Reading a minibinder's interface with an EthD domain protein

The surface this binder covers is mostly helical, with flanking loops, and mixes exposed hydrophobic side chains with charged ones. It belongs to an EthD domain-containing protein from Corynespora cassiicola Philippines. All structures and effects described here come from computational prediction, and real binding may differ.

Target sequence: MGYTIFAIQTRKSELTPNQFMDYYDNVHIPILKECVGDAFPKKHSRYFVSRQPAEEGKEDKHVPVVFYCKPEEITYDVIAIMEFEDFEAFLRFHEAYDKNPRKAEMDADQASFVDFSKLKAVATEDPHVTER

Starting binder, 93 residues: METEEEKRRRAARNILEMFRERVRSIEENPEEIEELSEQTGVPPAELLEGTAARIRGALNKYAEEDPEFRGEYSEEDVEALVARVLRAAAEAQ

Computed backbone of the complex, before any changes:
Amino acid sequence: MGYTIFAIQTRKSELTPNQFMDYYDNVHIPILKECVGDAFPKKHSRYFVSRQPAEEGKEDKHVPVVFYCKPEEITYDVIAIMEFEDFEAFLRFHEAYDKNPRKAEMDADQASFVDFSKLKAVATEDPHVTER
Amino acid sequence: METEEEKRRRAARNILEMFRERVRSIEENPEEIEELSEQTGVPPAELLEGTAARIRGALNKYAEEDPEFRGEYSEEDVEALVARVLRAAAEAQ
């Protein structure tokens, strides 16, 4: 039906979660759309990990809200979900990015707020949905 | 409680501070750009020139789209950051 990519990203260590979210939404997304044009995914969703400052707020730590693990096990800050109409649309996006005359600028932009050494991206199966 | 105007100003300050920290990190950790070059396949000087373009483009775009942002930083502030990155790019050539 469609083709979906999950990008699992970690903010650069010097950033707060708010700085990360603001840059992603207000700087990164616009330049990505501008550079790849019509190849931009049908939908680009960002699910930011909810984080709260350590109790005193003096540490640069921002603790994730977790349910079934230790907080230190959650090292990422966002799951970015790109939805494409089909695999061909994804290939057009990939080529538009990879062969873009502004590729260096796009990579530099992502490197301004994302830790590239921890970046992971994976394709998923079609969504399996159960509704109430 | 926070108005849309207040959110935009906070975002602008956050982005400016991010770029200040990024430039400082580039100057203090020159090996980082070499590692990024290996990961992306983009030469170090081009990544640094790209970074300068992003600083200029992002901060000037805010100033053009929201005149109230001009009170947060000047064009000279932006160009000072850009010059530091371009100096690093020249050294990486």
């Amino acid at each position: 039906m469609g083709y979906t990519i999950f990008a699992i990203q970690t903010r650069k260590s010097e950033l707060t979660p708010n700085q990360f979210m603001d840059y992603y939404d207000n700087v990164h997304i616009p330049i990505l759309k501008e550079c790849v044009g019509d190849a931009f995914p049908k939908k680009h969703s960002r699910y930011f990990v909810s984080r709260q400052p350590a109790e005193e707020g003096k540490e640069d730590k921002h603790v994730p809200v977790v349910f079934y693990c230790k907080p230190e096990e959650i090292t990422y800050d966002v799951i970015a979900i790109m939805e494409f109409e089909d695999f061909e649309a994804f290939l057009r996006f990939h080529e538009a990015y990879d062969k873009n005359p502004r590729k260096a600028e796009m990579d530099a932009d992502q490197a301004s707020f994302v830790d590239f050494s921890k970046l992971k991206a994976v394709a998923t199966e079609d969504p399996h949905v159960t509704e109430r | 409680m926070e108005t849309e105007e207040e959110k935009r100003r906070r975002a602008a300050r956050n982005i400016l501070e991010m770029f200040r920290e990024r430039v400082r990190s580039i100057e203090e950790n020159p090996e980082e750009i070499e590692e990024l070059s290996e990961q992306t396949g983009v030469p170090p000087a081009e990544l640094l020139e790209g970074t300068a373009a992003r600083i200029r483009g992002a901060l000037n775009k805010y100033a053009e789209e929201d005149p109230e942002f001009r009170g947060e930083y000047s064009e000279e502030d932006v160009e000072a950051l850009v010059a530091r990155v371009l100096r690093a790019a020249a050294e990486a050539q």

Every change is made in the binder. Each mutant is built on, and compared with, the current lead, initially the starting binder.

Problem: E32, in helix 2, forms a salt bridge with target K12. Does E to K at position 32 give the target a stronger predicted partner?

Solution: No, a far weaker one is predicted. The new lysine finds no steady contact, and binder R10 loses its salt bridge to target D22. Placing a positive charge near another lysine is the likely problem.

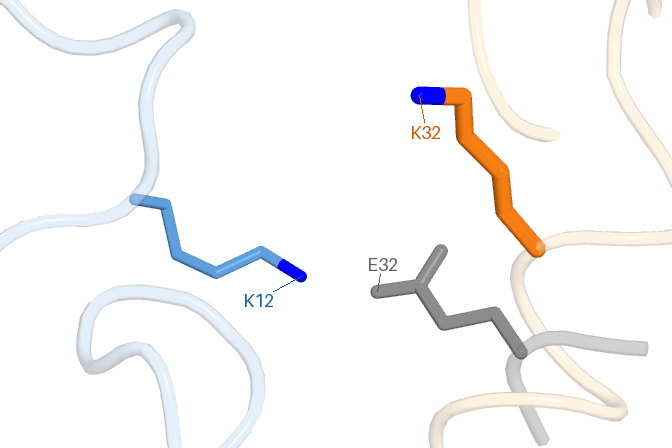
E to K at position 32 beside target K12, with the old side chain gray, the new one orange and target residues blue. Here and below, any dashes link polar atoms that lie close in one sampled model; a bond that most other predictions lack is treated as absent in the text.

Problem: A11, in helix 1, rests against target D22, while E32 pairs with target K12. Is predicted binding preserved with A to H at position 11 and E to L at position 32?

Solution: No, it is predicted to fall sharply. The binder cannot be placed reliably, so no contacts explain the result, and either change could be responsible.

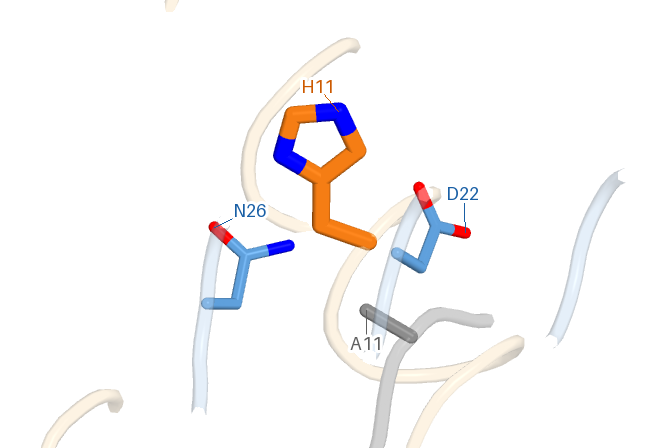
A to H at position 11, with target D22 and N26.

Problem: M18, in helix 1, touches target L15 and Y23. R54, in helix 3, lies against target I31 and forms salt bridges with E105 and D109. With M to F at position 18 and R to T at position 54, would the modelled binder hold more firmly?

Solution: No, less firmly in the model. F18 additionally reaches target S112 and F113. T54 keeps target I31 and hydrogen-bonds to E105, but cannot form salt bridges. Lost charge pairing or added bulk may be to blame.

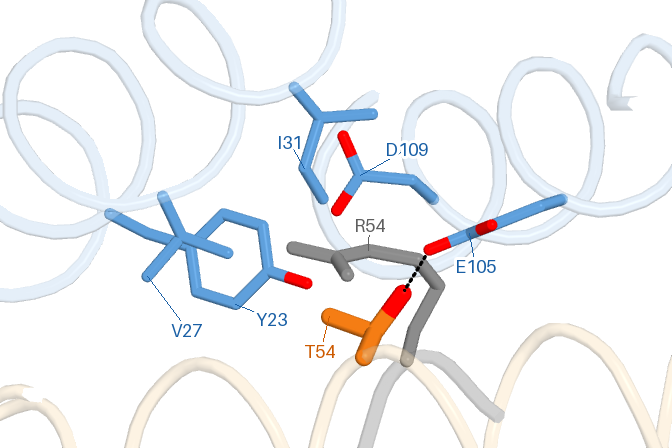
R to T at position 54, with target I31, E105 and D109.

Problem: R10, in helix 1, pairs with target D22, and L47, in helix 3, grazes target A104, D107 and A108. Do R to N at position 10 and L to A at position 47 make a better or worse predicted binder?

Solution: A much worse one, by prediction. N10 only brushes target D22, A47 has no lasting contact, and binder L36 and T40 both leave target F116. The missing salt bridge and reduced packing could each contribute.

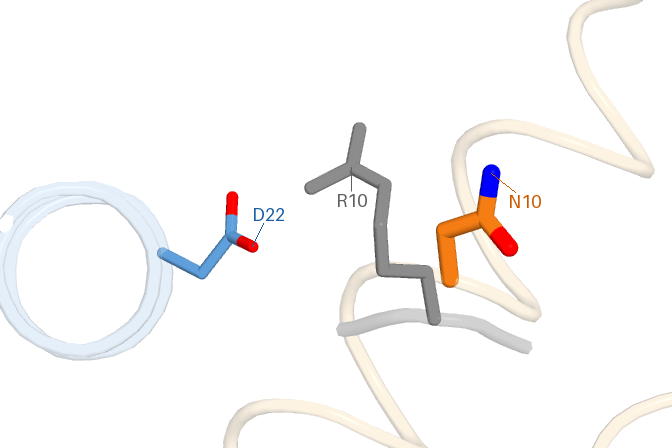
R to N at position 10, with target D22.

Problem: I15, in helix 1, sits against target Y23 and V27, and G50, in helix 3, skims target A104, E105 and A108. Should I to T at position 15 with G to A at position 50 count as a predicted gain in binding?

Solution: Yes, it gains predicted binding and becomes the current lead. T15 retains target Y23, A50 settles against target A104 and E105, and binder E46 also reaches A104. Alanine may fill a small gap and steady the helix, though neither change is tested alone.

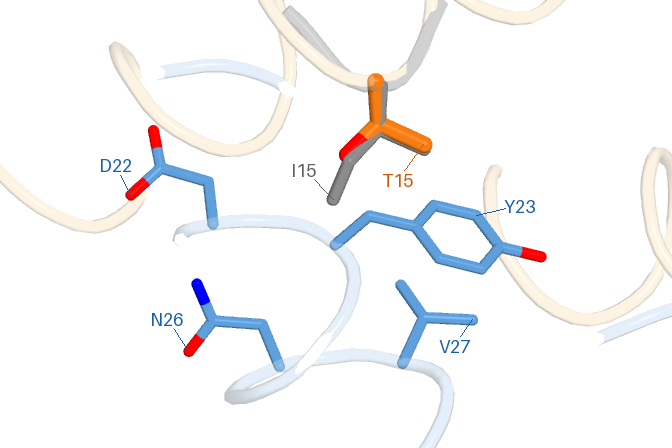
I to T at position 15, with target Y23 and V27.

Problem: R22, in helix 1, touches target S112 and lies near the similarly charged target K12. Does S in place of R at position 22 at least match the current lead's predicted binding?

Solution: No, the prediction falls short. Serine makes only glancing contact with target E14 and S112. Arginine's reach apparently outweighs any repulsion.

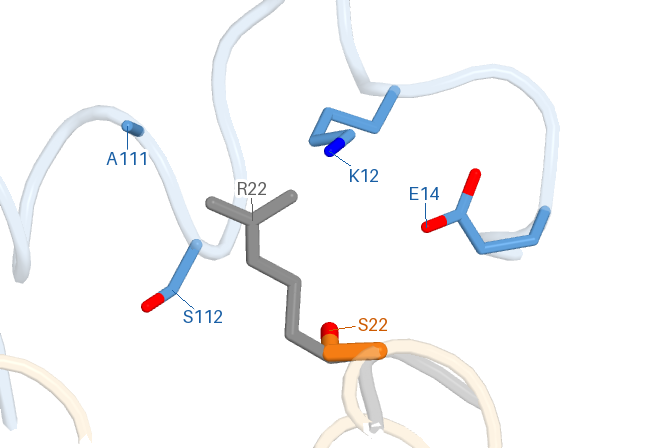
R to S at position 22, with target K12, E14 and S112.

Problem: M18 now touches target L15, Y23 and S112, while R54 contacts target I31 and E105 and pairs with D109. Do M to Q at position 18 and R to T at position 54 yield a stronger predicted partner?

Solution: No, a much weaker one is expected. Q18 lies against target L15, Q19 and Y23, and T54 keeps only target I31. Both mutants with T54 suffer, suggesting that the arginine matters, although polar glutamine may also suit its hydrophobic neighbours poorly.

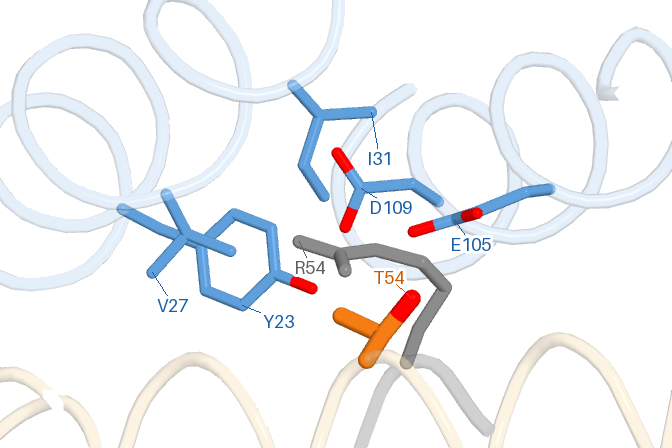
R to T at position 54, with target I31, E105 and D109.

Problem: Q39, in helix 2, leans on target F116, and A58, in helix 3, on target V27. Is modelled binding preserved with Q to Y at position 39 and A to N at position 58?

Solution: Yes, it is essentially preserved in the model, and the current lead stays. Y39 adds target L119, while N58 loosens from target V27. The effects may cancel, or both may be small.

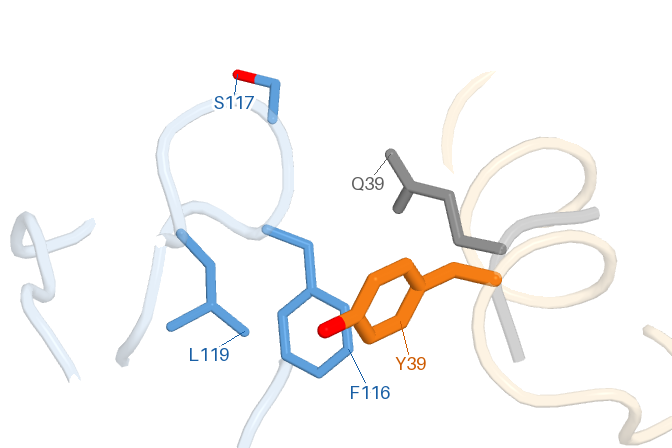
Q to Y at position 39, with target F116, S117 and L119.

Problem: E35, in helix 2, has no consistent contact with the target. Would E to V at position 35 give a firmer predicted hold?

Solution: No, the expected hold is about the same, so the change is not kept. Valine also stays clear of the target, which probably explains the indifference.

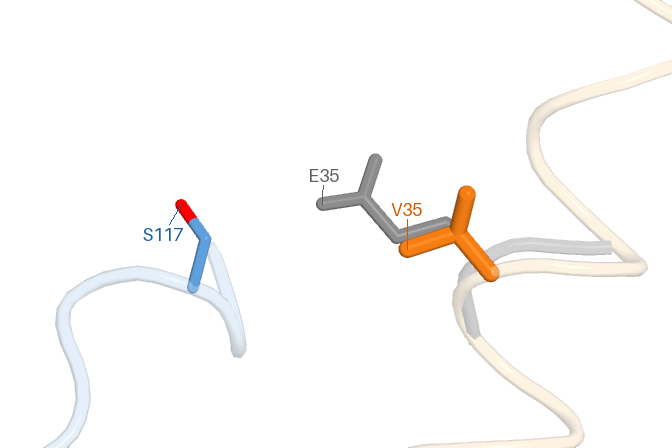
E to V at position 35, with target S117.

Problem: F19, in helix 1, packs against target Y23, while N29, in a loop, makes no steady contact. Do F to Y at position 19 and N to D at position 29 make the predicted binder better or worse?

Solution: Better, as predicted binding goes, and both changes enter the current lead. Y19 keeps the ring packing and adds a hydrogen bond to target Y23, while D29 stays out of contact. The new hydroxyl is a plausible cause, but an indirect effect of D29 cannot be excluded.

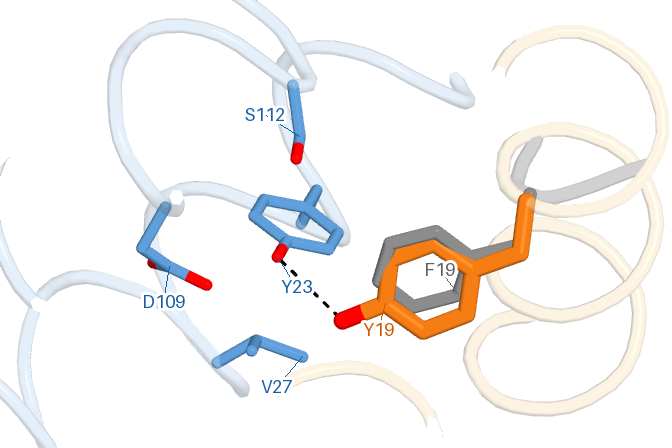
F to Y at position 19, with target Y23, V27, D109 and S112.

Problem: S25, in helix 1, brushes target E14, and L36, in helix 2, covers target A111 and F116. Is S to Q at position 25 with L to M at position 36 a predicted gain in binding?

Solution: No, the predicted effect is neutral, and the current lead stands. Q25 only grazes target K12 and E14. M36 covers the same patch as leucine, suggesting either hydrophobic side chain can serve.

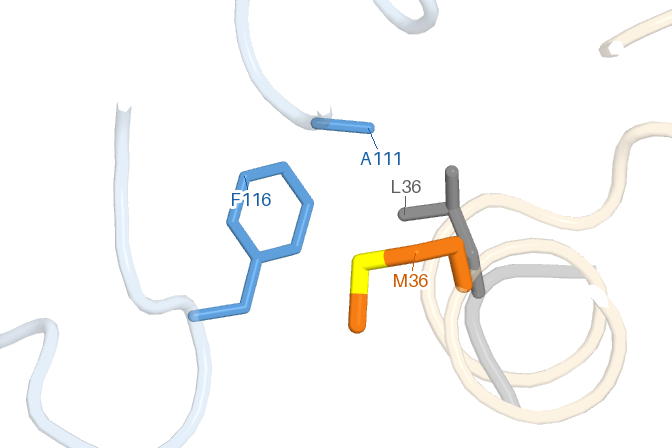
L to M at position 36, with target A111 and F116.

Problem: A11 touches target D22, and R22 sits near target K12. Do A to K at position 11 and R to K at position 22 keep predicted binding at least level?

Solution: No, computed binding drops. K11 contacts target D22 and N26 without forming a salt bridge, and K22 touches target S112. These contacts do not explain the loss, though it fits earlier hints favoring alanine at 11 and arginine at 22.

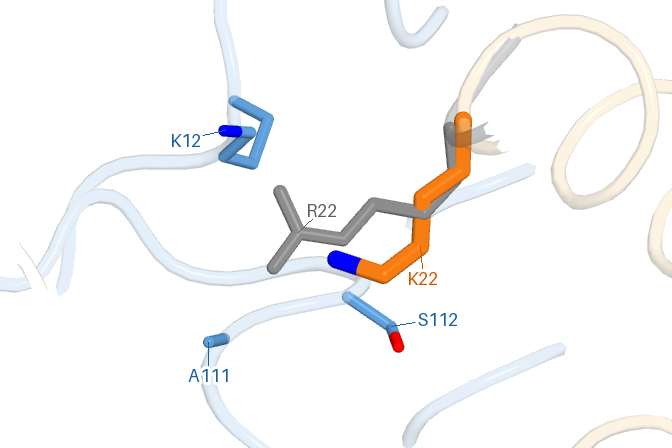
R to K at position 22, with target K12, A111 and S112.

Problem: A50 rests on target A104 and E105, and its helix neighbour T51 skims target A108. Do A to V at position 50 and T to V at position 51 offer a stronger predicted partner?

Solution: No, a far weaker one in the model. V50 loses target A104, V51 still only skims A108, and binder T40 loses both target F116 and its backbone hydrogen bond with target K103. Branched valine may be too bulky at 50, shifting the binder, though V51 could share the blame.

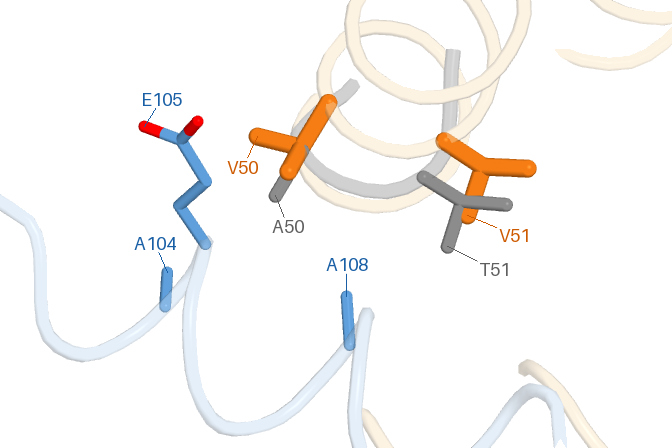
A to V at position 50 and T to V at position 51, with target A104, E105 and A108.

Problem: In the current lead, Q39 lightly touches target F116 and S117. Does predicted binding survive Q to E at position 39?

Solution: Yes, it is predicted to be essentially unchanged, and glutamine stays. E39 lies against target F116. Together with the tyrosine mutant, this suggests a tolerant position.

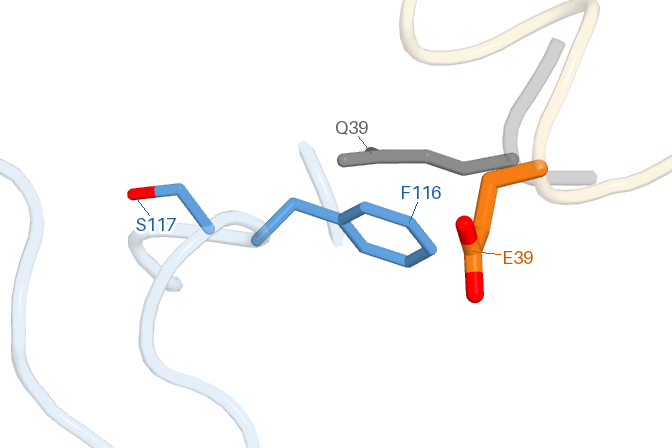
Q to E at position 39, with target F116 and S117.

Problem: M18 contacts target L15, Y23 and S112. Would M to A at position 18 tighten the modelled hold?

Solution: No, the modelled hold is about as firm, and the current lead remains. A18 just brushes target L15 and Y23, but binder A11, T15 and E21 pick up target N26, V27 and E14, respectively. Those gains may offset the lost packing.

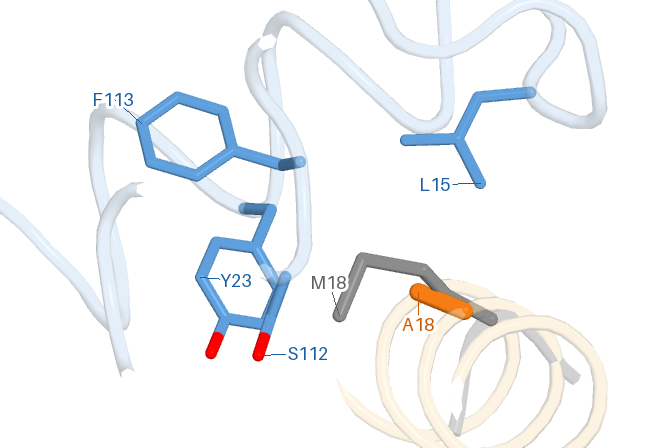
M to A at position 18, with target L15, Y23, S112 and F113.

Problem: Starting again from M18, against target L15, Y23 and S112, does M to W at position 18 make a better or worse predicted binder?

Solution: A far worse one is predicted. W18 keeps those neighbours, adds target K12 and E14, and hydrogen-bonds to the backbone of target S112. However, binder V42 loses target A104, and binder E21 approaches the similarly charged target E14. The large ring probably disturbs the overall fit.

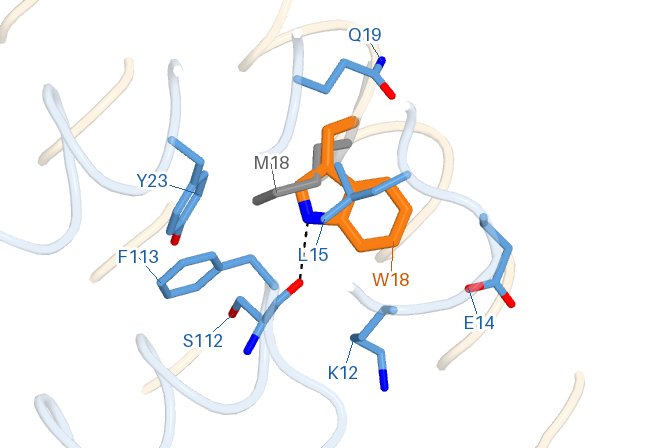
M to W at position 18, with target K12, E14, L15, Y23 and S112.

Problem: With M18 still lying against target L15, Y23 and S112, should M to V at position 18 be considered a predicted gain in binding?

Solution: Yes, predicted binding improves, and this mutant becomes the current lead. V18 keeps the same neighbours, while binder T15, E21 and R22 gain target V27, E14 and A111, respectively. Compact valine seems to preserve hydrophobic contact while letting the helix settle. Some contacts vanish, including the salt bridge from binder E32 to target K12, so that pairing appears dispensable here.

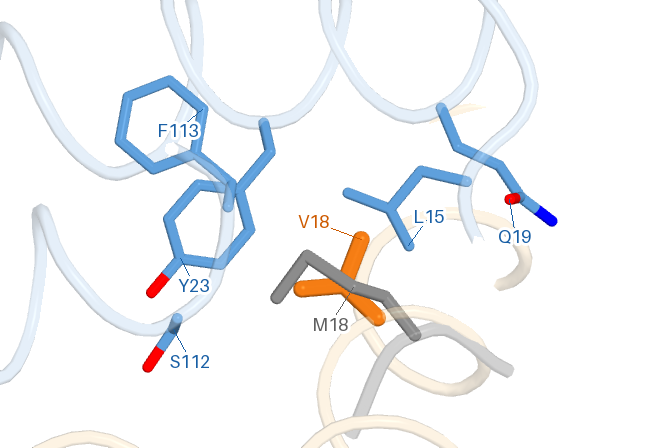
M to V at position 18, with target L15, Y23 and S112.

That mutant is the best design overall, carrying T15, V18, Y19, D29 and A50. Its interface is confidently modelled, and its predicted binding is far better than the starting binder's.

Final sequence: METEEEKRRRAARNTLEVYRERVRSIEEDPEEIEELSEQTGVPPAELLEATAARIRGALNKYAEEDPEFRGEYSEEDVEALVARVLRAAAEAQ

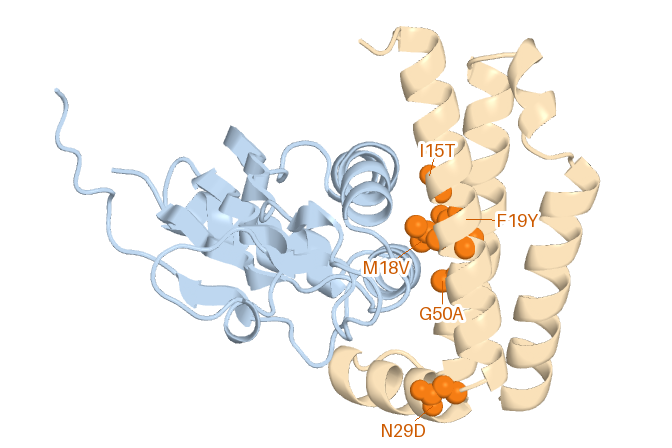
The final complex, with the target pale blue, the binder pale orange and side chains that differ from the start as orange spheres.

The predictions favor a close fit of helix 1 around target L15 and Y23: a compact hydrophobic residue at binder position 18, threonine at 15, and a tyrosine at 19 that can both pack and hydrogen-bond. They favor a hydrophobic residue at 36 over target A111 and F116, with T40 beside it, and alanine at 50 against target A104 and E105. Arginines suit position 10 opposite target D22, position 54 opposite target D109, and position 22 against target A111 and S112. Apart from positions 18 and 22, these preferences rest on paired changes or modelled contacts.

Positions 35 and 39 look tolerant. The predictions argue against tryptophan at 18, serine at 22 and lysine at 32 and, less certainly, against larger side chains at 11 and 50 or shorter ones at 10 and 54.